How does a small helical protein hold on to a surface where greasy and charged side chains sit side by side? This site on a RpiB/LacA/LacB family sugar-phosphate isomerase, from Bacteria candidate phyla, mixes methionine and aromatic rings with aspartate, lysine and arginine. A binder has to cover the nonpolar parts without stranding a charge away from water.

The target sequence: MKKKINRIAMNKVFIASDHGGYNLKQLIISKMSSNQDFELIDLGPYVFDPTDDYPDYAFMLARKVACTNGSLGILVCRSGNGMSIAANKVKGVYASLCCYKDQAVKARQHNNSNVLCLDADYGGDDPLEIVKLFIESKFEENEVRHVRRFRKIQNFESQAGNND

The starting minibinder, 76 residues long: GFMRRLRRRIRNLRRDIPNPGDAEFFIGQAMMMLAYAQEKFRKARKIADRKERRKALEMARESRESVITFLQKVSQ

This is the structural model for those sequences.
Amino acid sequence: MKKKINRIAMNKVFIASDHGGYNLKQLIISKMSSNQDFELIDLGPYVFDPTDDYPDYAFMLARKVACTNGSLGILVCRSGNGMSIAANKVKGVYASLCCYKDQAVKARQHNNSNVLCLDADYGGDDPLEIVKLFIESKFEENEVRHVRRFRKIQNFESQAGNND
Amino acid sequence: GFMRRLRRRIRNLRRDIPNPGDAEFFIGQAMMMLAYAQEKFRKARKIADRKERRKALEMARESRESVITFLQKVSQ
Repeated sequence: MKKKINRIAMNKVFIASDHGGYNLKQLIISKMSSNQDFELIDLGPYVFDPTDDYPDYAFMLARKVACTNGSLGILVCRSGNGMSIAANKVKGVYASLCCYKDQAVKARQHNNSNVLCLDADYGGDDPLEIVKLFIESKFEENEVRHVRRFRKIQNFESQAGNND
Repeated sequence: GFMRRLRRRIRNLRRDIPNPGDAEFFIGQAMMMLAYAQEKFRKARKIADRKERRKALEMARESRESVITFLQKVSQ
């Protein structure tokens, strides 16, 4: 049955950066905001600020993705490593740094990643294609090994606050 | 003014984000952004050069408006 354009069926994709990723974030927004298949929502910064700190944006975006069912996130900074580390501290967020198209596809299909981290300075694949493929790819829910491994990560994170 | 818009956005965010802990986290983010903008205003007012002061005040205003934009966007 053809899915009608139902507001609850449109995926939300949140995007944020630090100052190092600001220009690339603005480019992604300018090229992809009119897409019919998802709603791209900019969580900032909205002005360039060379003194900002990447964890503030990573935590904020990750928290929003975690509390919004079916959503994805995109974090942009120079290396992408810091954003990935910070986002992964938020329960319910599974962030992947992707520099190549096949990494973005596998992050979704194999690992059920819900946050993409981009390296604004890296010369890998076209970041617009990386973003497109990350959004379009789906978790392989019927692959027992992928589901089992993902569940182990979820189980571990649910225990993290109870260590004595 | 700005404060009226800010209070309205906070009210809307609390209505629209189901988990109160998440809503208060985002409000906390907005308050830090506001404090940053207020510090830019304070520093800008101390600039002696008139042209540079005007530029700095404009940037501070943009930073303050970002608080409203953030609250609007994060509520979606």

All structures and outcomes here are computed rather than measured, and real binding may differ. Each variant is ranked against the incumbent, the best design so far. Mutated residues are always the binder's, and the partners they touch are the target's.

## Q76→R

The binder's last residue, Q76, only grazes target K12, E39, I41 and K64. What does arginine do here? Predicted binding is sharply reduced, and the model cannot place the binder with confidence. Such light contacts don't explain so large a loss.

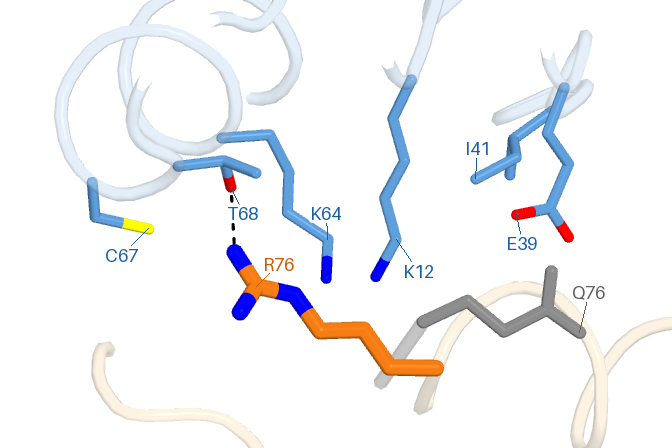
Q76→R near target K12, E39, I41 and K64, with the old side chain gray, the new one orange and target residues blue. These views use one predicted model apiece and draw its polar contacts as dashes; a bond that most other predictions lack is treated as absent in the text.

## D22→Y

On the binder's second helix, D22 forms a salt bridge with target R63. Can tyrosine take its place? The mutation is predicted to be very harmful, leaving no reliable pose. The bulky ring may be hard to accommodate here.

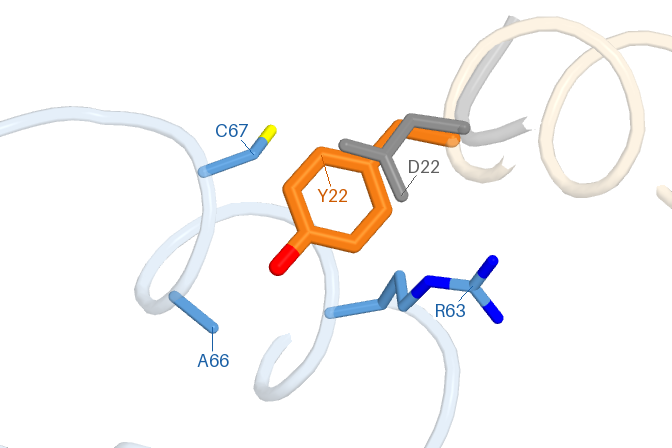
D22→Y, overlaid on the incumbent's pose, beside target R63, A66 and C67.

## S66→R/F70→W

On the third helix, S66 rests against target Y46, and F70 against M60. What if both grow? Computed binding drops steeply, with no dependable docking. Crowding is plausible, though either mutation could be responsible.

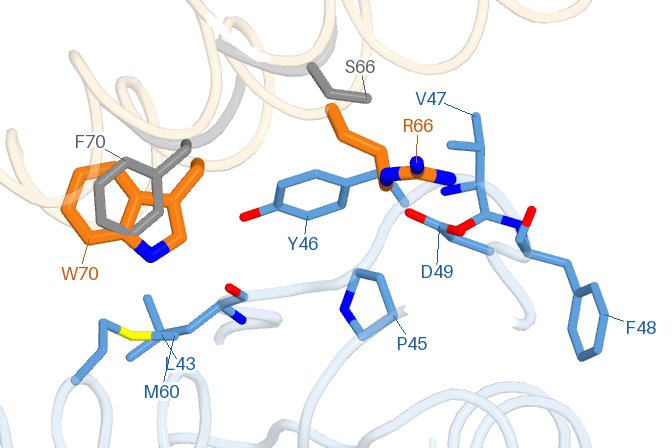
S66→R/F70→W, overlaid on the incumbent's pose, near target Y46 and M60.

## F25→E/V74→Y

F25 covers target F59, M60 and R63, while V74 touches L43 and K64 and makes a backbone hydrogen bond to the latter. How do an acid and a tyrosine fare? Predicted binding is about unchanged, but the binder sits differently. E25 pairs with target R7, close to the like charge of E39, and Y74 has no lasting partner. This says little about the original pose, and the incumbent stays.

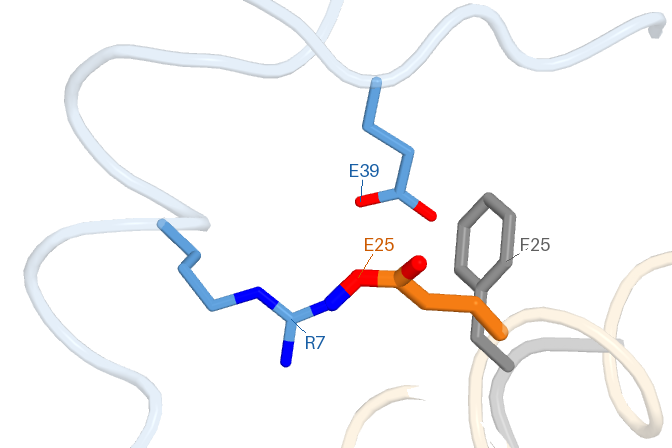
F25→E near target R7 and E39, with the incumbent laid onto the variant's pose.

## Y36→K

Y36, on the second helix, leans on D49 in a target loop and hydrogen-bonds to it. What happens with lysine? The modelled interface improves greatly, and this variant becomes the incumbent. K36 forms a salt bridge with D49, suggesting that a flexible, positive side chain suits this carboxylate better than a neutral ring.

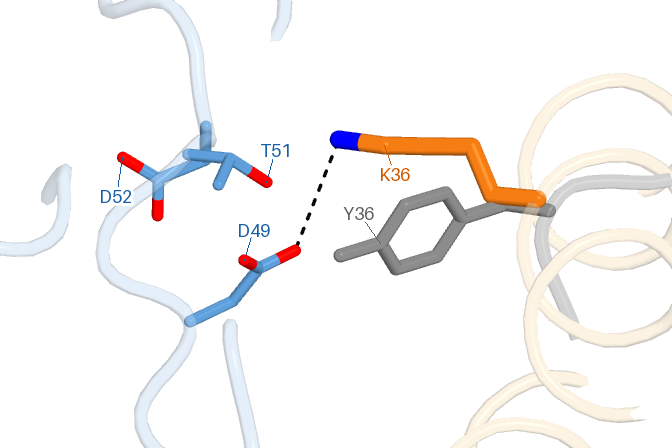
Y36→K beside target D49, T51 and D52.

## K73→A

K73 lies against I41 on a target strand. Does trimming it to alanine matter? The change is predicted to be harmless, though it is not kept. A73 only brushes I41 and its neighbors. Binder F70 gains contact with target Y46 while binder D22 loses C67, so small adjustments may balance out.

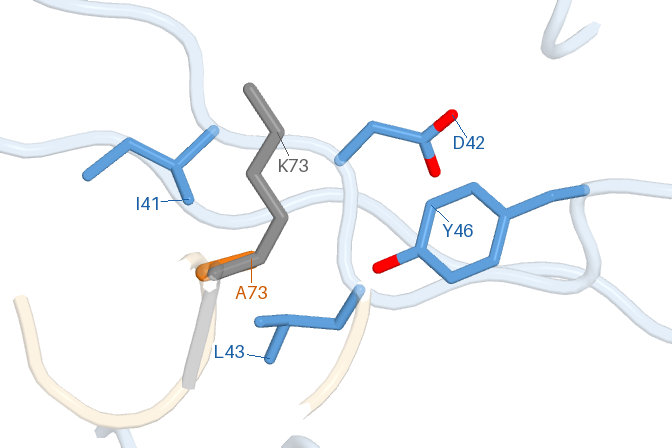
K73→A beside target I41, D42, L43 and Y46.

## Q29→F/M59→Y

Q29, on the second helix, touches target M60, while the binder's M59, on the third, has no regular partner. What do two aromatic rings do? Computed binding goes up, and both join K36 in the incumbent.

F29 spreads across target D56, Y57 and M60. Y59 meets V47 and hydrogen-bonds to the backbone of F48. Binder M32 also gains contact with D56, although V74 stops nestling against L43 and K64. One ring probably buries more of the target helix while the other secures the loop, but neither can be credited alone.

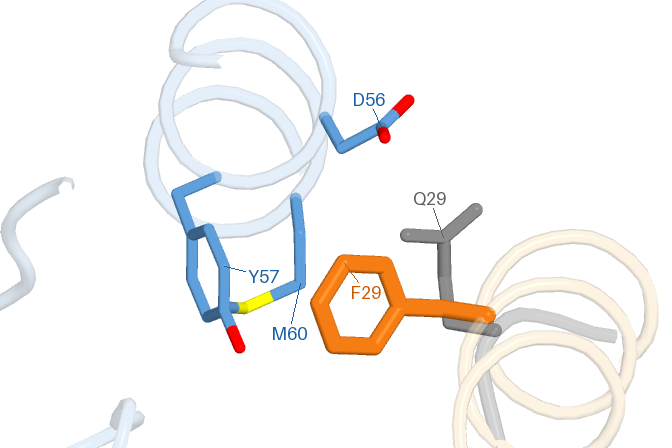
Q29→F beside target D56, Y57 and M60.

## F29→R

F29 now sits on target D56, Y57 and M60. With an aspartate nearby, how does arginine compare? By the model, this variant is far less likely to bind. R29 hardly reaches those three residues. Binder E62 picks up V47, but M32 loses D56 and K36 loses its bridge to D49. The patch seems to prefer a flat, nonpolar face to a charge.

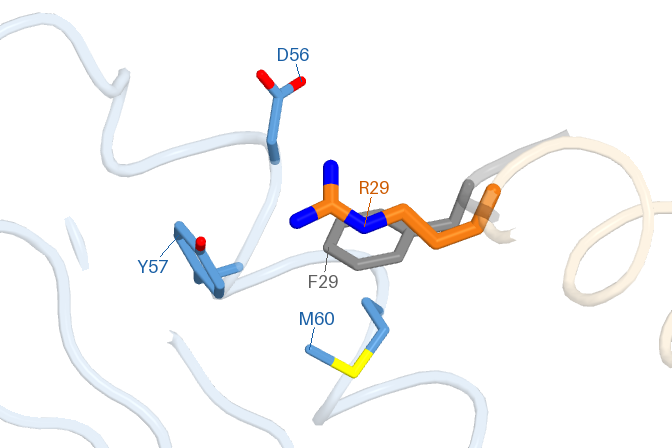
F29→R beside target D56, Y57 and M60.

## S75→T

At the end of the third helix, S75 skims target K64. Does an extra methyl group register? Predicted binding holds level, so serine stays. T75 is just as peripheral, and binder Q76 loses its backbone hydrogen bond to target K12 at no evident cost.

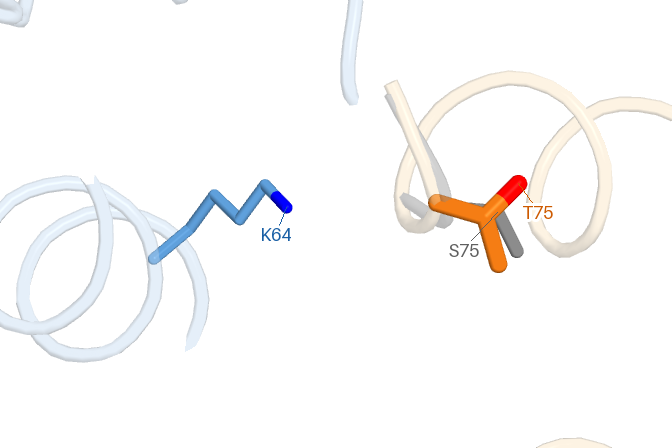
S75→T beside target K64.

## D22→T

What if D22, the salt-bridge partner of target R63, becomes a small, neutral threonine? Computed binding hardly moves, and the incumbent stands. T22 hydrogen-bonds to R63 and touches C67, which may make up for the lost charge pairing.

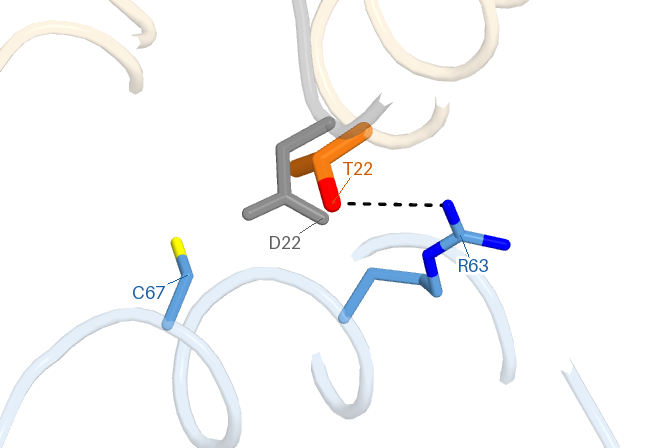
D22→T beside target R63 and C67.

## D22→N

Asparagine has aspartate's shape without its charge. How does it fare in D22's place opposite target R63? The swap is predicted to be neutral and is not adopted. N22 lies against R63 and hydrogen-bonds to it, again suggesting that the charge is optional.

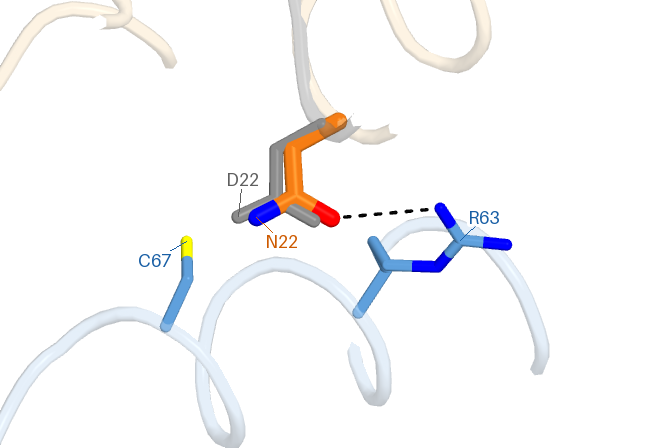
D22→N beside target R63 and C67.

## D22→E

And if the acid bridging to target R63 is one carbon longer? The variant is about as likely to bind, by the model, and D22 remains. E22 touches C67 instead of pairing with R63, and binder G21 loses its backbone hydrogen bond to that arginine. Tyrosine's trouble here therefore looks more like bulk than a missing bridge.

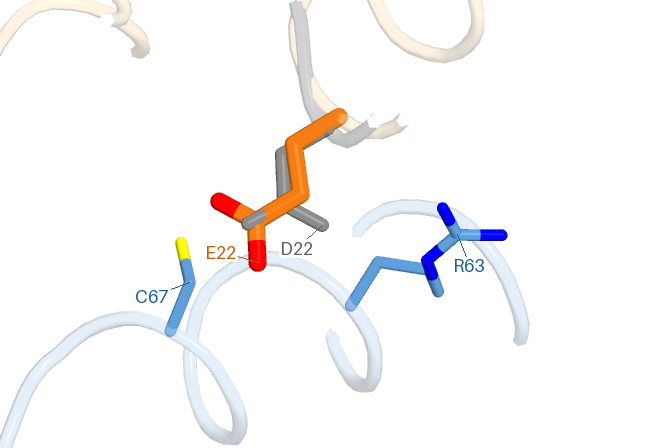
D22→E beside target R63 and C67.

## G21→D/Q76→R

G21 and Q76 make backbone hydrogen bonds to target R63 and K12, respectively. What does charging both do? Predicted binding is essentially unchanged, and neither is kept. Both bonds survive, and R76 adds a salt bridge to E39. Since Q76→R alone is predicted to be very harmful in the starting design, its effect seems to depend on the rest of the binder.

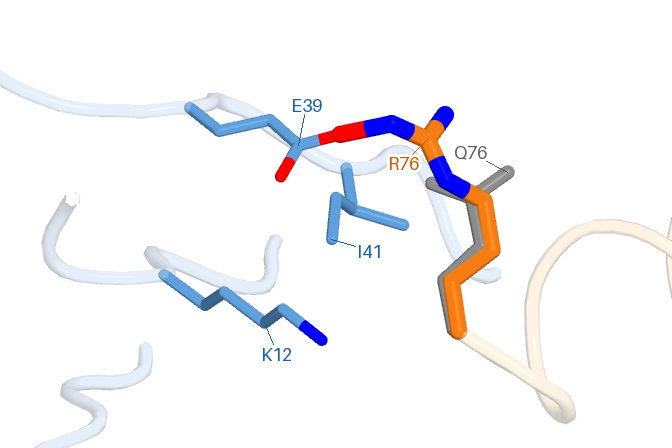
Q76→R beside target K12, E39 and I41.

## F29→N/K40→N

F29 covers target D56, Y57 and M60, and K40 makes a second salt bridge to D49. Can asparagine serve at both positions? The modelled interface deteriorates badly, with no trustworthy placement of the binder. Losing the ring, the charge or both could account for it.

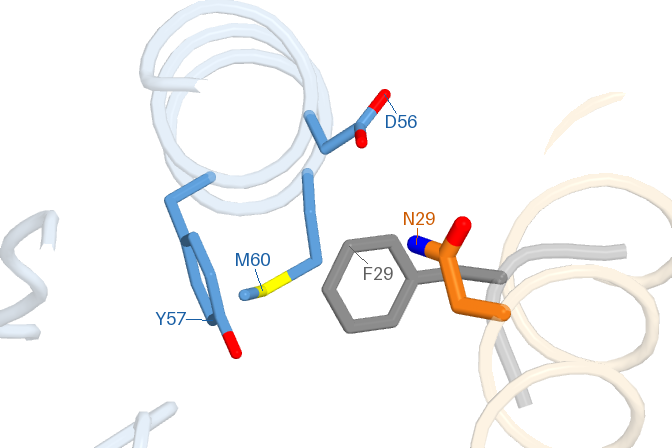
F29→N beside target D56, Y57 and M60.

## F29→I/Q76→F

What if isoleucine replaces F29 over target D56, Y57 and M60, while phenylalanine replaces Q76, with its backbone bond to K12? Computed binding falls a long way, and the pose becomes uncertain. A branched side chain may be a poor substitute for a broad ring, but the terminal mutation could share the blame.

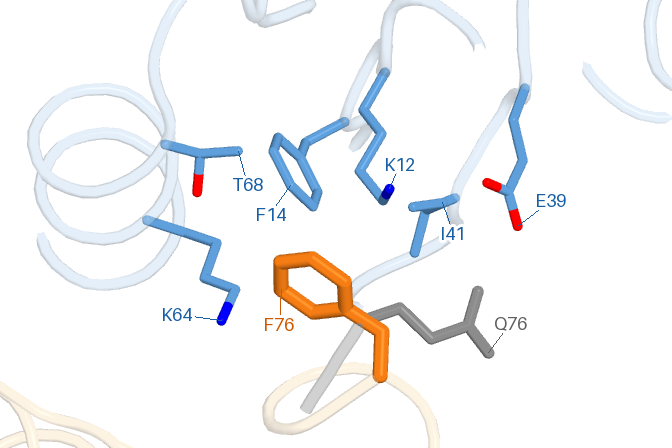
Q76→F near target K12, F14, E39 and I41.

## M32→H/Q76→Y

M32 rests on target D56, and Q76 has its backbone bond to K12. How do two polar rings compare? Together they are predicted to be harmless, and the incumbent holds. H32 scarcely meets D56, while Y76 makes backbone hydrogen bonds to K12 and K64, hydrogen-bonds to E39 and lies against E39 and I41. Gains and losses may cancel, or both may matter little.

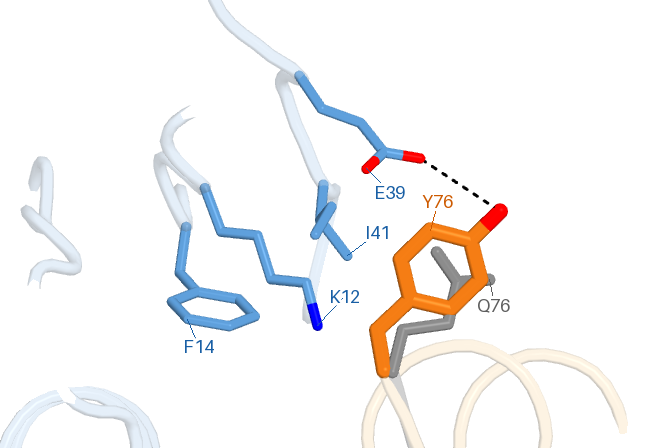
Q76→Y beside target K12, F14, E39 and I41.

## F25→S/E62→L

F25 lies across target F59, M60 and R63, while E62 just brushes V47. What follows from serine and leucine? Predicted binding stays about the same, and the pair is not carried forward. S25 touches R63 and hydrogen-bonds to it, perhaps offsetting the lost ring, while L62 remains at the fringe of V47.

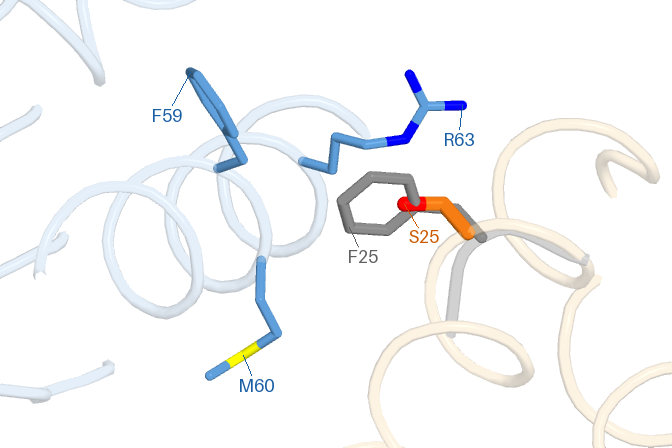
F25→S beside target F59, M60 and R63.

## K36→S/E62→L

K36 bridges to target D49, and E62 grazes V47. What if the same leucine comes with serine at position 36? The modelled interface deteriorates sharply, and the binder shifts. S36 has no stable partner, and L62 only skims F48, D49 and P50. Binder G21 and D22 lose their bonds to R63 and F25 leaves F59, as D22 and F25 move onto K64 and F26 meets L43. Because E62→L is tolerated alongside F25→S, the missing lysine is the likelier cause.

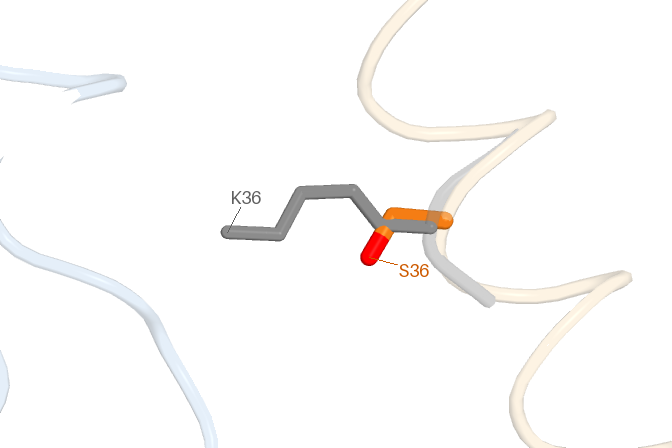
K36→S, with the incumbent laid onto the variant's pose.

## What this target wants

The best design overall carries Y36→K/Q29→F/M59→Y. Its interface is confidently modelled, and its predicted binding is much improved over the start.

Its sequence: GFMRRLRRRIRNLRRDIPNPGDAEFFIGFAMMMLAKAQEKFRKARKIADRKERRKALEYARESRESVITFLQKVSQ

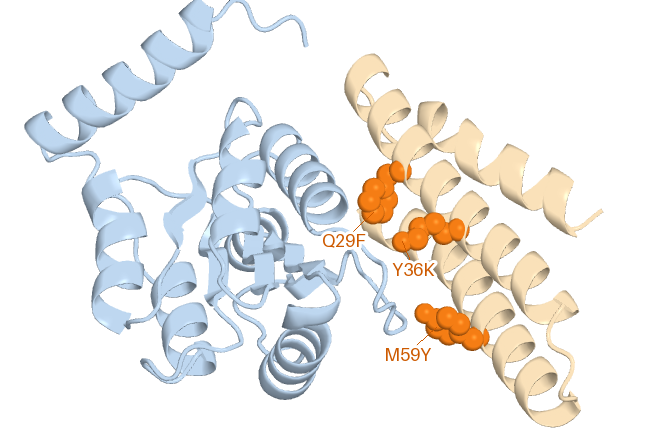
The final complex, with the target pale blue, the binder pale orange and side chains that differ from the start as orange spheres.

The predictions favor positive charge facing target D49 and an aromatic ring over target D56, Y57 and M60. Lysine at binder position 36 has the clearest support, and K40 shares its partner. Phenylalanine suits position 29: every variant that replaces it fares far worse in the model, although only arginine is tried alone. Binder Y59 adds a ring and a hydrogen bond along the target loop, with its separate contribution unknown. Binder F26 and F70 help cover target M60, while S66 and T69 lie against Y46.

There appears to be more freedom at binder positions 25, 32, 73 and 75, and position 22 accepts several modestly sized polar side chains. Position 76 depends on context, and extra contacts there bring no net predicted gain. The predictions argue against a bulky ring at 22, enlarging 66 and 70 together, or giving up either the ring at 29 or the positive charge at 36.